# Mutating a minibinder against an LprI family lysozyme inhibitor

The target is a lysozyme inhibitor LprI family protein from Gammaproteobacteria, or possibly one domain of it.

Target sequence: MNVKFWVFLTVFLSFNAFPGADLDDPCLAKNGGATAGYLCVDKKIKLTDIELNGSYKGAINRILVEAPDLEESFREAQRAWLKFKDSECEFIGSSLTSSPWTGVQIEECKLQMMKERIKYFNKVFVG

Starting binder sequence: DDFVFTRDDETERKILLDFLADAIEAHPDGPAAGELRAARTLLESGRATSADFERVKKLLQSV

This is the structural model for those sequences.
Amino acid sequence: MNVKFWVFLTVFLSFNAFPGADLDDPCLAKNGGATAGYLCVDKKIKLTDIELNGSYKGAINRILVEAPDLEESFREAQRAWLKFKDSECEFIGSSLTSSPWTGVQIEECKLQMMKERIKYFNKVFVG
Amino acid sequence: DDFVFTRDDETERKILLDFLADAIEAHPDGPAAGELRAARTLLESGRATSADFERVKKLLQSV
């Protein structure tokens, strides 16, 4: 009984995790150009932002256990990082290309910085 | 209040306005031309909500 239930849940999740047949997915668009590129990165940023917030909360929780006096300095570092990310990526995206691709490159820069920040947060006070 | 999620609405508005300008130029008499110009006016007004931004993105994807 438990084996059948477990297999059914696995198959169900596999079917639901694959909207690739949806012609509206901007990451799967053929000849979508810069518009599809931007919409694809925007979708990835929304998902990555959820992960970044989760990893940040995890790091805060470990800091509160291990070194509570450092909580505020960690929060201040994150506030500074948010400003840096936006300014750096505006410059990098604008320097790499011109309209209409500038927006795609700005947001791709943000996505990569967020992924690196997640890796950092996952190591803060671990261990 | 210190969550990483920060939508930079000014940057997104500028990017979407650029895409709307290109779409209007490419399809000046197309079936979506009225909607594209209305979306441009809404974003230029500075009163667009997050839901409005998402609707503009769907409009651009459909053109």
């Amino acid at each position: 009984m438990n084996v059948k239930f477990w297999v059914f849940l696995t198959v169900f999740l596999s079917f639901n995790a694959f909207p690739g047949a949806d012609l509206d997915d901007p990451c799967l668009a053929k000849n979508g150009g810069a518009t599809a590129g931007y919409l694809c990165v925007d979708k990835k940023i929304k998902l990555t932002d959820i992960e970044l917030n989760g990893s940040y909360k995890g790091a805060i929780n470990r800091i509160l256990v291990e070194a509570p006096d450092l909580e505020e300095s960690f929060r201040e570092a994150q506030r500074a990082w948010l400003k840096f990310k936006d300014s750096e990526c505006e410059f990098i995206g604008s320097s790499l290309t011109s309209s209409p691709w500038t927006g795609v490159q700005i947001e791709e820069c943000k996505l990569q910085m967020m992924k690196e920040r997640i890796k950092y947060f996952n190591k803060v006070f671990v261990g | 209040d210190d969550f990483v999620f920060t939508r930079d609405d000014e940057t997104e508005r500028k990017i979407l306005l650029d895409f709307l300008a290109d779409a209007i130029e490419a399809h000046p008499d197309g079936p979506a031309a009225g909607e594209l110009r209305a979306a441009r006016t809404l974003l230029e007004s500075g009163r667009a909500t997050s839901a409005d931004f998402e609707r503009v993105k769907k409009l651009l994807q459909s053109v």

Every structure and outcome here comes from computational prediction, and none has been measured in an experiment.

## Trial 1

The binder takes leucine in place of Val4, serine in place of Phe19 and methionine in place of Gln61, and ranks far lower than the start. No reliable complex is predicted. Phe19, in the binder's first helix, normally rests against the target's Ala34, Thr35 and Tyr38, a patch that serine is probably too small to cover. Methionine also cannot reproduce the hydrogen bond from Gln61 to the backbone of the target's Asp24.

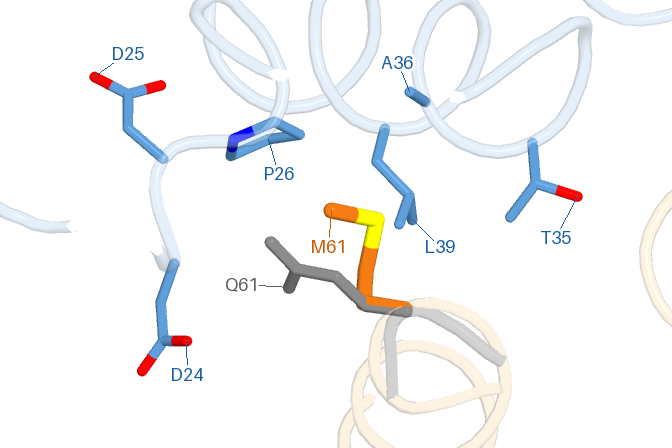
Methionine in place of Gln61 near the target's Asp24 and Leu39, with the old side chain gray, the new one orange and target residues blue. Dashes in these pictures mark polar contacts in a single prediction; the text follows the consensus of the predictions, so the two can differ.

## Trial 2

Arginine in place of Glu12, glutamine in place of Phe19 and alanine in place of Glu54 are together predicted to be strongly deleterious. The binding pose becomes uncertain. Glu12 and Glu54 both lie near the target's Asp42, but they also hydrogen-bond to its Tyr38 and pair with its Lys46, respectively. Any relief from repulsion may be outweighed by disturbing those bonds and removing the Phe19 ring.

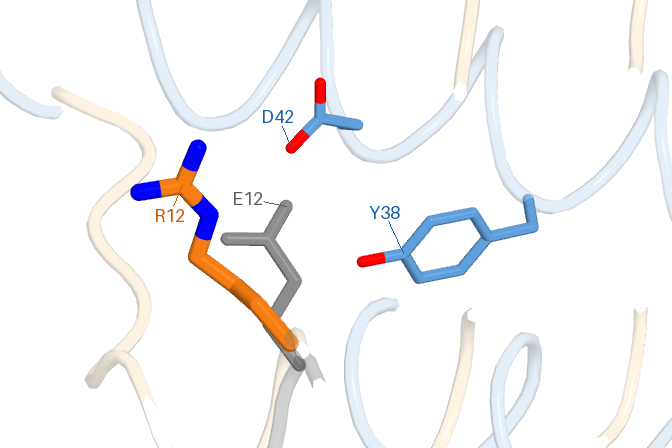
Arginine in place of Glu12, beside the target's Tyr38 and Asp42.

## Trial 3

With glutamate in place of Asp8, arginine in place of Lys57 and methionine in place of Gln61, the design is a far poorer predicted binder. It has no dependable pose, although every charge is preserved. Lys57, in the third helix, lies against the target's Leu39 and forms a salt bridge with its Asp42. Arginine's broader tip may fit badly there, though the loss of Gln61 could equally be responsible.

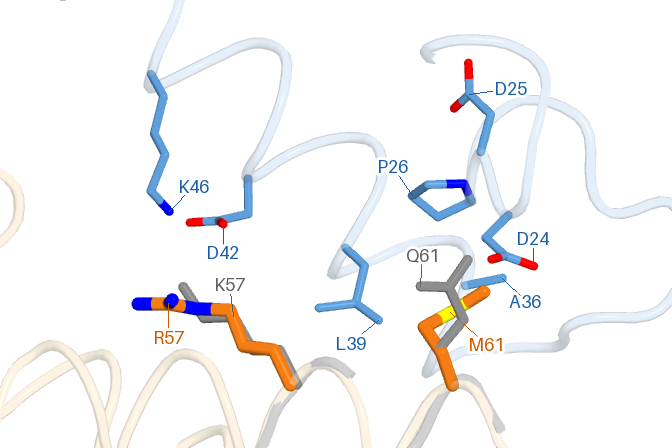
Arginine in place of Lys57 and methionine in place of Gln61, near the target's Leu39, Asp42 and Lys46.

## Trial 4

This trial puts isoleucine in place of Val4, leucine in place of Phe5, glutamine in place of Lys57 and arginine in place of Gln61. It ranks far lower, with no settled pose. Glutamine lacks the charge to pair with the target's Asp42, a plausible cost, while leucine offers less surface than Phe5 to its Asn53.

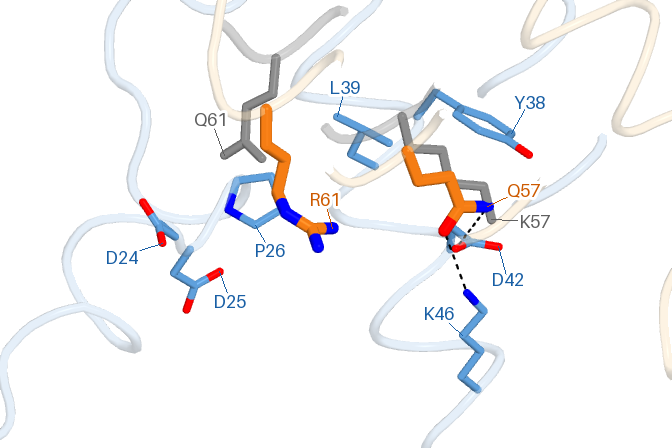
Glutamine in place of Lys57 and arginine in place of Gln61, near the target's Asp24, Leu39 and Asp42.

## Trial 5

Asparagine in place of Glu12, valine in place of Ile15, methionine in place of Phe19 and glutamine in place of Glu54 give a much poorer predicted binder. The complex is not confidently modelled. Ile15 and Phe19 both touch the target's Tyr38, so a shorter side chain and a missing ring may thin that packing. The salt bridge to the target's Lys46 also loses its acid.

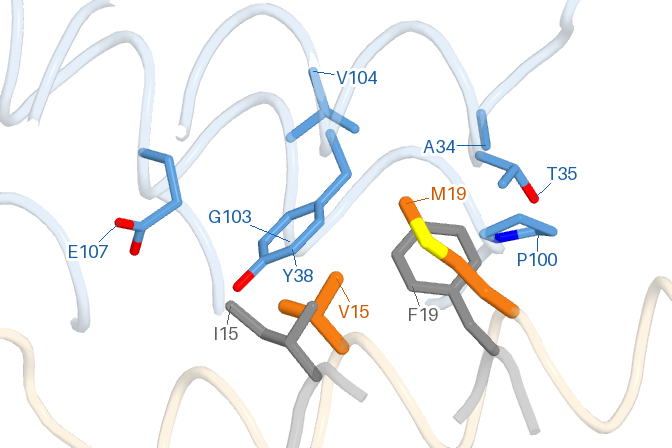
Valine in place of Ile15 and methionine in place of Phe19, around the target's Thr35, Tyr38 and Gly103.

## Trial 6

The next variant has methionine in place of Asp2, glutamine in place of Phe5, glutamine in place of Glu12 and lysine in place of Gln61, and ranks far lower. No trustworthy pose emerges. Asp2, in the N-terminal loop, pairs with the target's Arg75 and Arg79, which methionine cannot do. That is one possible cause among several.

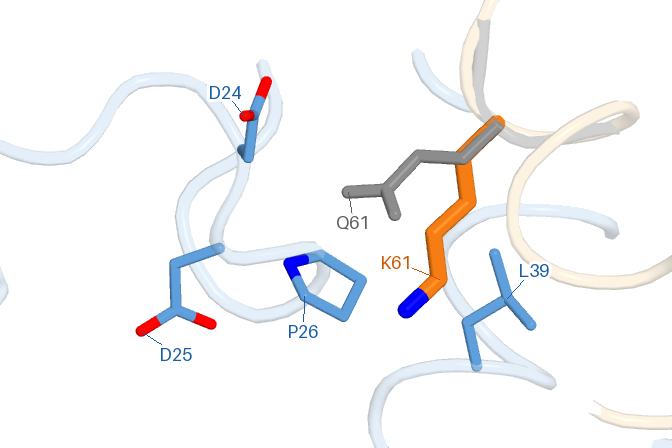
Lysine in place of Gln61, near the target's Asp24 and Leu39.

## Trial 7

Glutamate in place of Phe3, asparagine in place of Asp8 and methionine in place of Asp22 are together predicted to be beneficial. Phe3 lay against the target's Lys57, whereas Glu3 forms salt bridges with its Arg75 and Arg79 and touches its Tyr56 and Gln78. Asn8 removes a negative charge from beside the target's Asp86. Met22 packs against the target's Pro100, which the aspartate only grazed. Any of these could help, and all three carry forward in the best design so far.

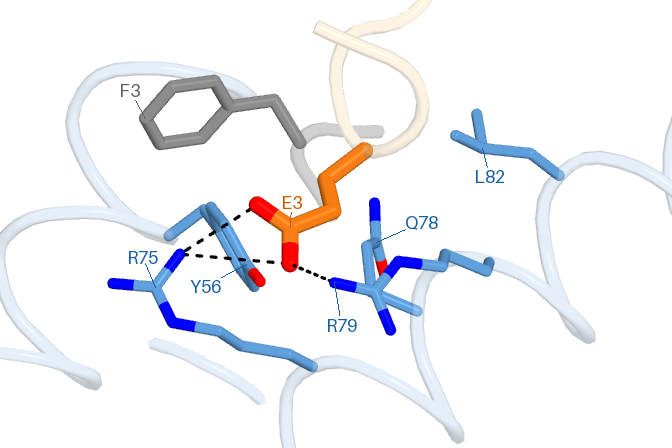
Glutamate in place of Phe3, with the target's Tyr56, Arg75, Gln78 and Arg79.

## Trial 8

With glutamine in place of Asp9, leucine in place of Glu12, methionine in place of Phe19 and histidine in place of Lys57, the design ranks far below the best design so far. Its placement is unresolved. Removing Asp9 should ease repulsion from the target's Asp86, but leucine cannot hydrogen-bond to its Tyr38, and the mostly uncharged histidine is probably a weak partner for its Asp42.

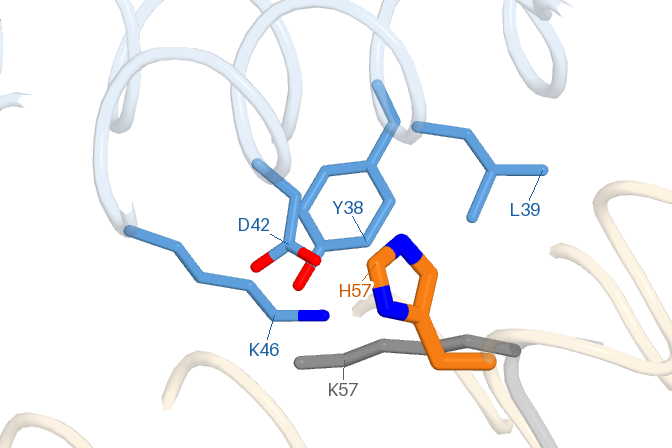
Histidine in place of Lys57, near the target's Leu39, Asp42 and Lys46.

## Trial 9

Tyrosine in place of Glu3, aspartate in place of Val4, leucine in place of Lys57 and arginine in place of Gln61 are predicted to be highly deleterious as a set. There is no reliable pose to inspect. The mutations remove the charges that pair with the target's Arg75, Arg79 and Asp42, and put an acid where Val4 packed against its Asn53.

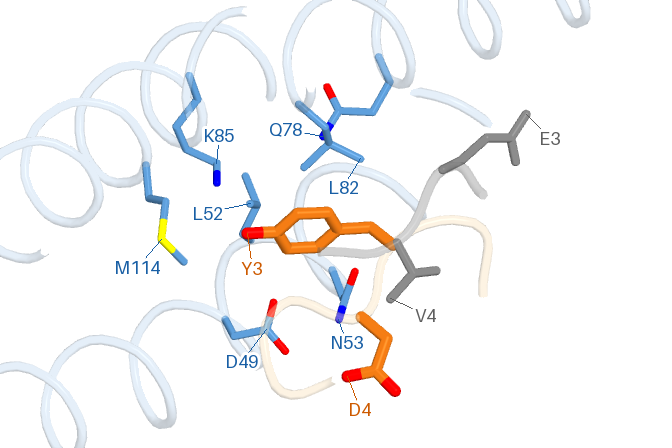
Tyrosine in place of Glu3 and aspartate in place of Val4, near the target's Asp49, Asn53 and Leu82.

## Trial 10

Glutamine in place of Leu16, leucine in place of Asp18 and arginine in place of Lys57 make a far poorer predicted binder. The pose is again uncertain. Leu16 supplies nonpolar contact with the target's Tyr38, which glutamine may weaken. Arg57 appears in a second losing combination, hinting that positive charge alone is not enough there.

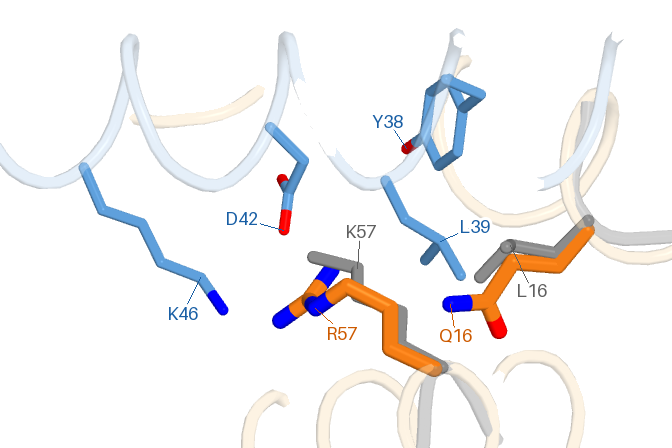
Glutamine in place of Leu16 and arginine in place of Lys57, near the target's Tyr38, Leu39 and Asp42.

## Trial 11

This trial puts isoleucine in place of Val4, aspartate in place of Glu12 and tryptophan in place of Ile15, and the design ranks higher. Ile4 keeps the contact with the target's Asn53 and reaches its Tyr56. Asp12 retains the hydrogen bond to the target's Tyr38. Trp15 packs against the target's Tyr38 and Gly103, as isoleucine did, and extends to its Thr102. Broader packing is a likely explanation, though no mutation is isolated. All three join the best design so far.

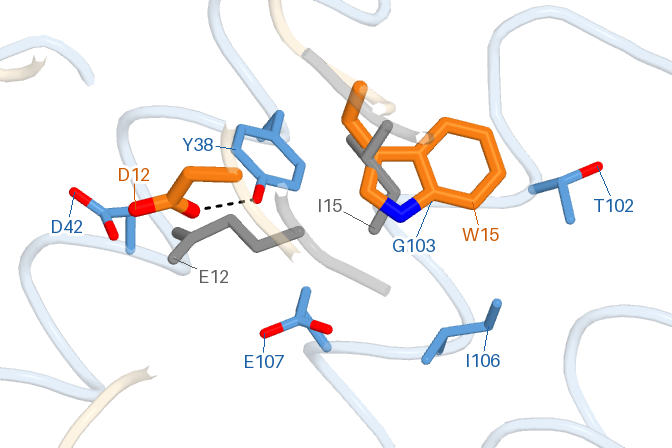
Tryptophan in place of Ile15 and aspartate in place of Glu12, with the target's Tyr38, Asp42, Thr102 and Gly103.

## Trial 12

With tyrosine in place of Phe5, lysine in place of Glu54 and lysine in place of Leu60, the design ranks much lower. No convincing complex forms in the model. Phe5 had settled among target residues including Ile45, Leu82 and Met114, where an added hydroxyl may be awkward. Lys54 would face the target's Lys46 with a like charge, and Lys60 replaces a nonpolar contact with its Thr35.

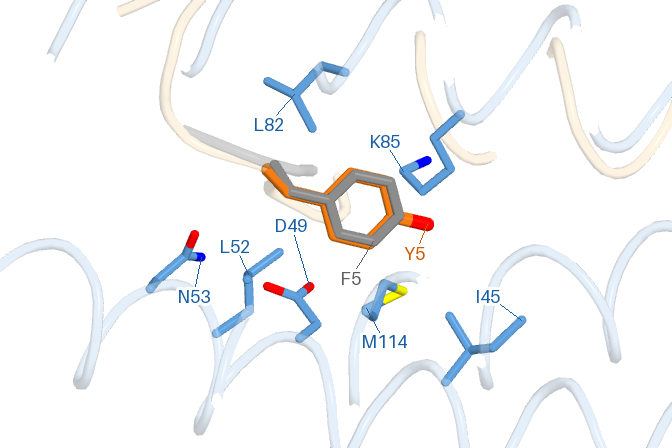
Tyrosine in place of Phe5, among the target's Ile45, Asp49, Leu82 and Met114.

## Trial 13

Asparagine in place of Phe5, glutamine in place of Asp18, proline in place of Gly34 and alanine in place of Lys58 yield a better predicted binder. Asn5 gives up the ring's packing and only brushes the target's Leu82, but the loop appears to rearrange: the binder's Thr6 now hydrogen-bonds to the target's Asp49, and Asn8 to its Asp86. Gln18 adds a hydrogen bond to the target's Ser99. These gains may offset the lost packing and a lost salt bridge from the binder's Arg7 to the target's Glu107. Pro34 and Ala58 make no lasting target contact. All four are kept in the best design so far.

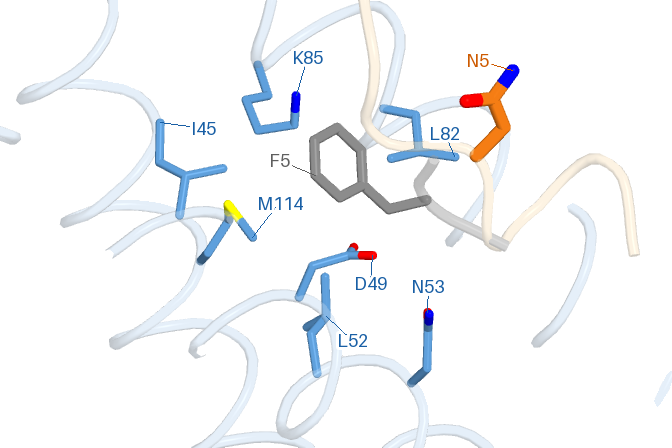
Asparagine in place of Phe5, near the target's Asp49, Asn53 and Leu82.

## Trial 14

Aspartate in place of Glu3, glutamate in place of Ile4 and methionine in place of Gln61 are jointly predicted to be strongly deleterious. Glu4 gains a salt bridge with the target's Arg79, but the binder's Thr6 and Asn8 lose their hydrogen bonds to the target's Asp49 and Asp86. Met61 still touches the target's Leu39 but lacks the bond Gln61 now makes to its Lys43. The new salt bridge seems not to repay these losses.

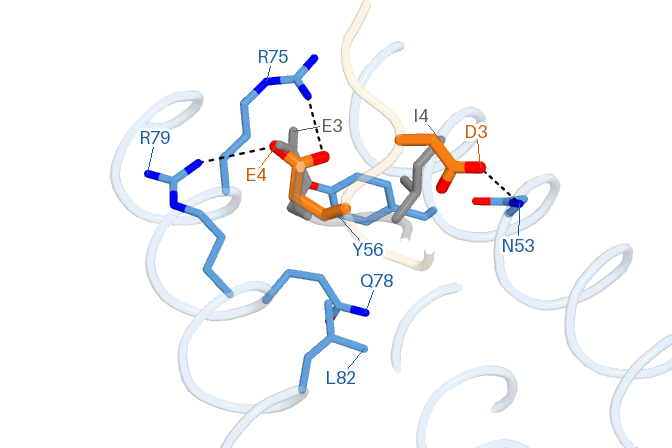
Aspartate in place of Glu3 and glutamate in place of Ile4, near the target's Asn53, Tyr56 and Arg79.

## Trial 15

The variant with phenylalanine in place of Leu16, leucine in place of Phe19 and phenylalanine in place of Leu60 ranks far lower. Its pose cannot be trusted. The original residues all pack around the target's Thr35 or Tyr38, and every replacement is hydrophobic, which suggests that shape matters here too.

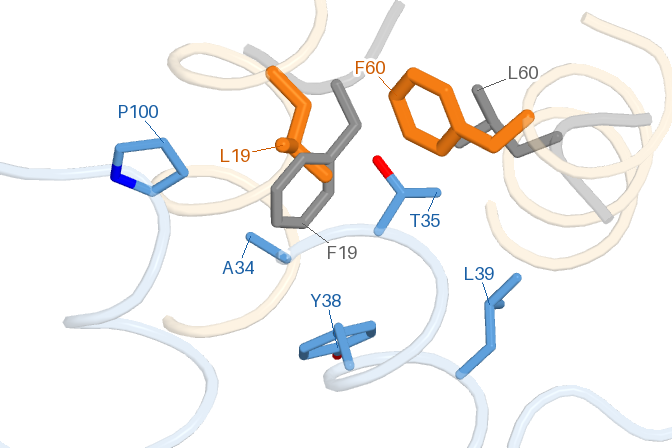
Leucine in place of Phe19 and phenylalanine in place of Leu60, near the target's Ala34, Thr35 and Tyr38.

## Trial 16

Tyrosine in place of Glu3, valine in place of Ile4 and leucine in place of Phe19 make a poorer predicted binder. Glu3 no longer has a steady contact in the best design so far, and Tyr3 adds hydrogen bonds to the target's Asp49 and Asn53. However, Val4 falls short of the target's Tyr56, and the binder's Leu60 leaves the target's Thr35. Leu19 touches the same residues as the ring did, perhaps less snugly.

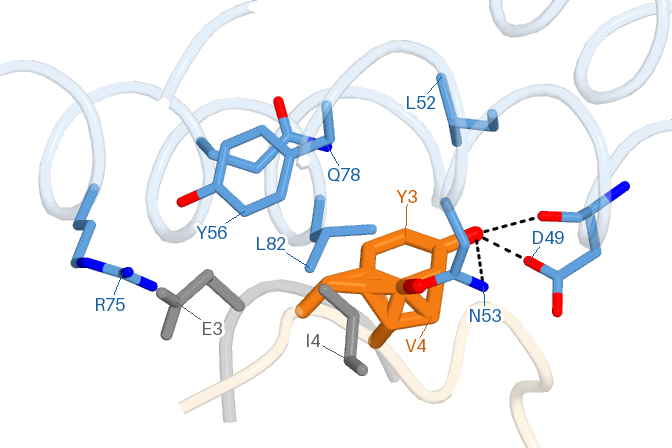
Tyrosine in place of Glu3 and valine in place of Ile4, near the target's Asp49, Asn53 and Tyr56.

## Trial 17

Aspartate in place of Glu3, glutamate in place of Asp12 and aspartate in place of Glu54 are predicted to be roughly neutral. Asp3 pairs with the target's Arg75, and Asp54 keeps the salt bridge to its Lys46 while avoiding its Asp42. Meanwhile, hydrogen bonds from binder positions 12 and 18 to the target's Tyr38 and Ser99 disappear. Gains and losses may cancel, and the mutations are not kept.

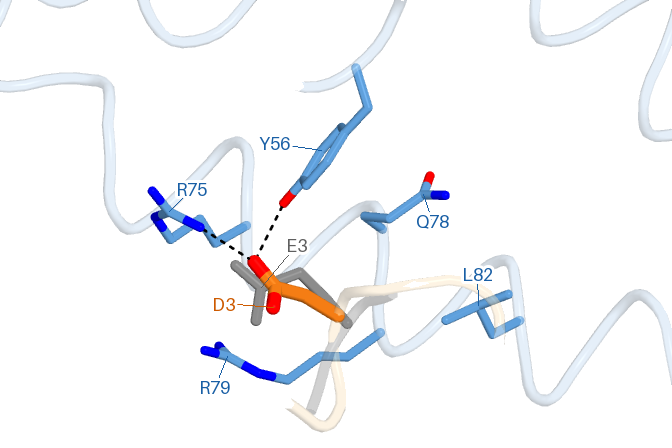
Aspartate in place of Glu3, with the target's Tyr56, Arg75, Gln78 and Arg79.

## Trial 18

With threonine in place of Glu3, asparagine in place of Leu16 and isoleucine in place of Leu60, the design ranks lower. Thr3 makes little contact, Asn16 only skims the target's Tyr38, and Ile60 loosens against its Thr35. The binder's Asp12 and Gln18 also lose their hydrogen bonds, suggesting that the first helix shifts when this packing weakens.

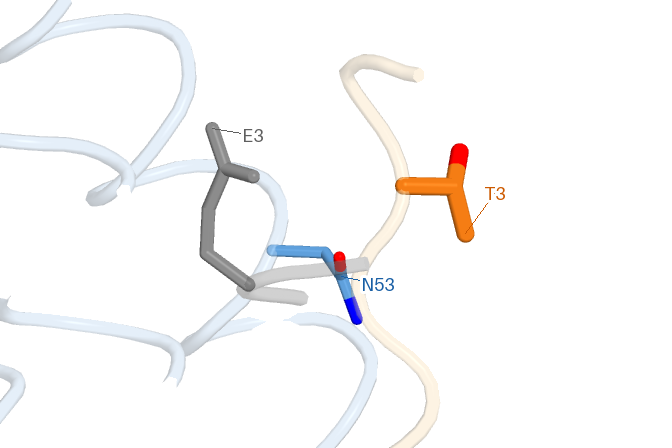
Threonine in place of Glu3, beside the target's Asn53.

## Trial 19

Serine in place of Asp2, glutamate in place of Asn8, glutamate in place of Lys57 and phenylalanine in place of Gln61 produce a far poorer predicted binder. No clear pose is found. The new acids would sit beside the target's Asp86 and Asp42, probably turning attractions into repulsions, and phenylalanine cannot hydrogen-bond to its Lys43.

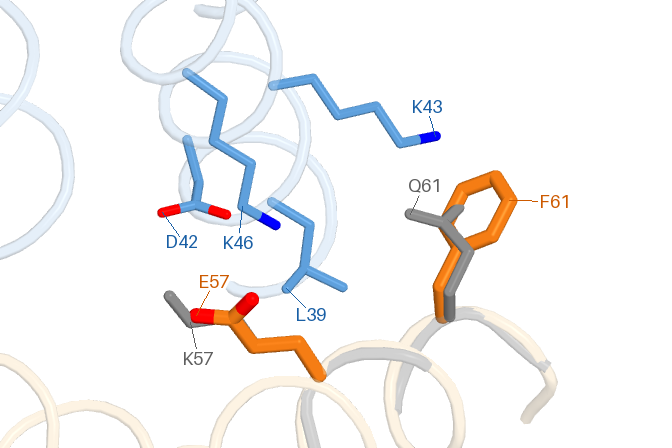
Glutamate in place of Lys57 and phenylalanine in place of Gln61, near the target's Leu39, Asp42 and Lys43.

## What the target wants from a binder

The best design overall comes from trial 13 and includes the mutations of trials 7 and 11. It ranks far higher than the start, with a confidently predicted interface.

Final binder sequence: DDEINTRNDETDRKWLLQFLAMAIEAHPDGPAAPELRAARTLLESGRATSADFERVKALLQSV

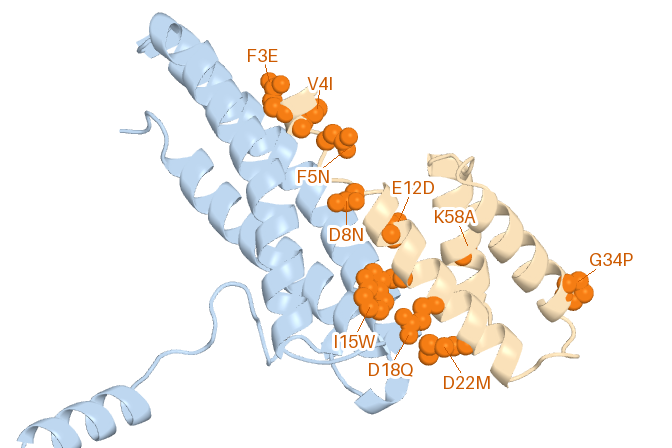
The final complex, with the target pale blue, the binder pale orange and side chains that differ from the start as orange spheres.

Because mutations always came in groups, each positional preference is an inference. The predictions favor nonpolar packing around the target's Tyr38 and Thr35, supplied by the binder's Trp15, Leu16, Phe19 and Leu60. Trp15 and Met22 extend this surface to the target's Pro100, and Gln18 bonds to the neighboring Ser99.

They also favor a binder with lysine at 57 for the target's Asp42, glutamine at 61 for its Leu39 and Lys43, and acids at 12 and 54 for its Tyr38 and Lys46. In the binder's loop, Ile4 packs against the target's Asn53 and Tyr56, while the uncharged, polar Thr6 and Asn8 bond to its Asp49 and Asp86.

The changes to avoid are replacing the binder's Leu16, Phe19, Lys57, Leu60 or Gln61, removing the charge at 12 or 54, and putting an acid at 4 or 8. Every variant that introduces one of these is a poorer predicted binder, even when it gains contacts elsewhere.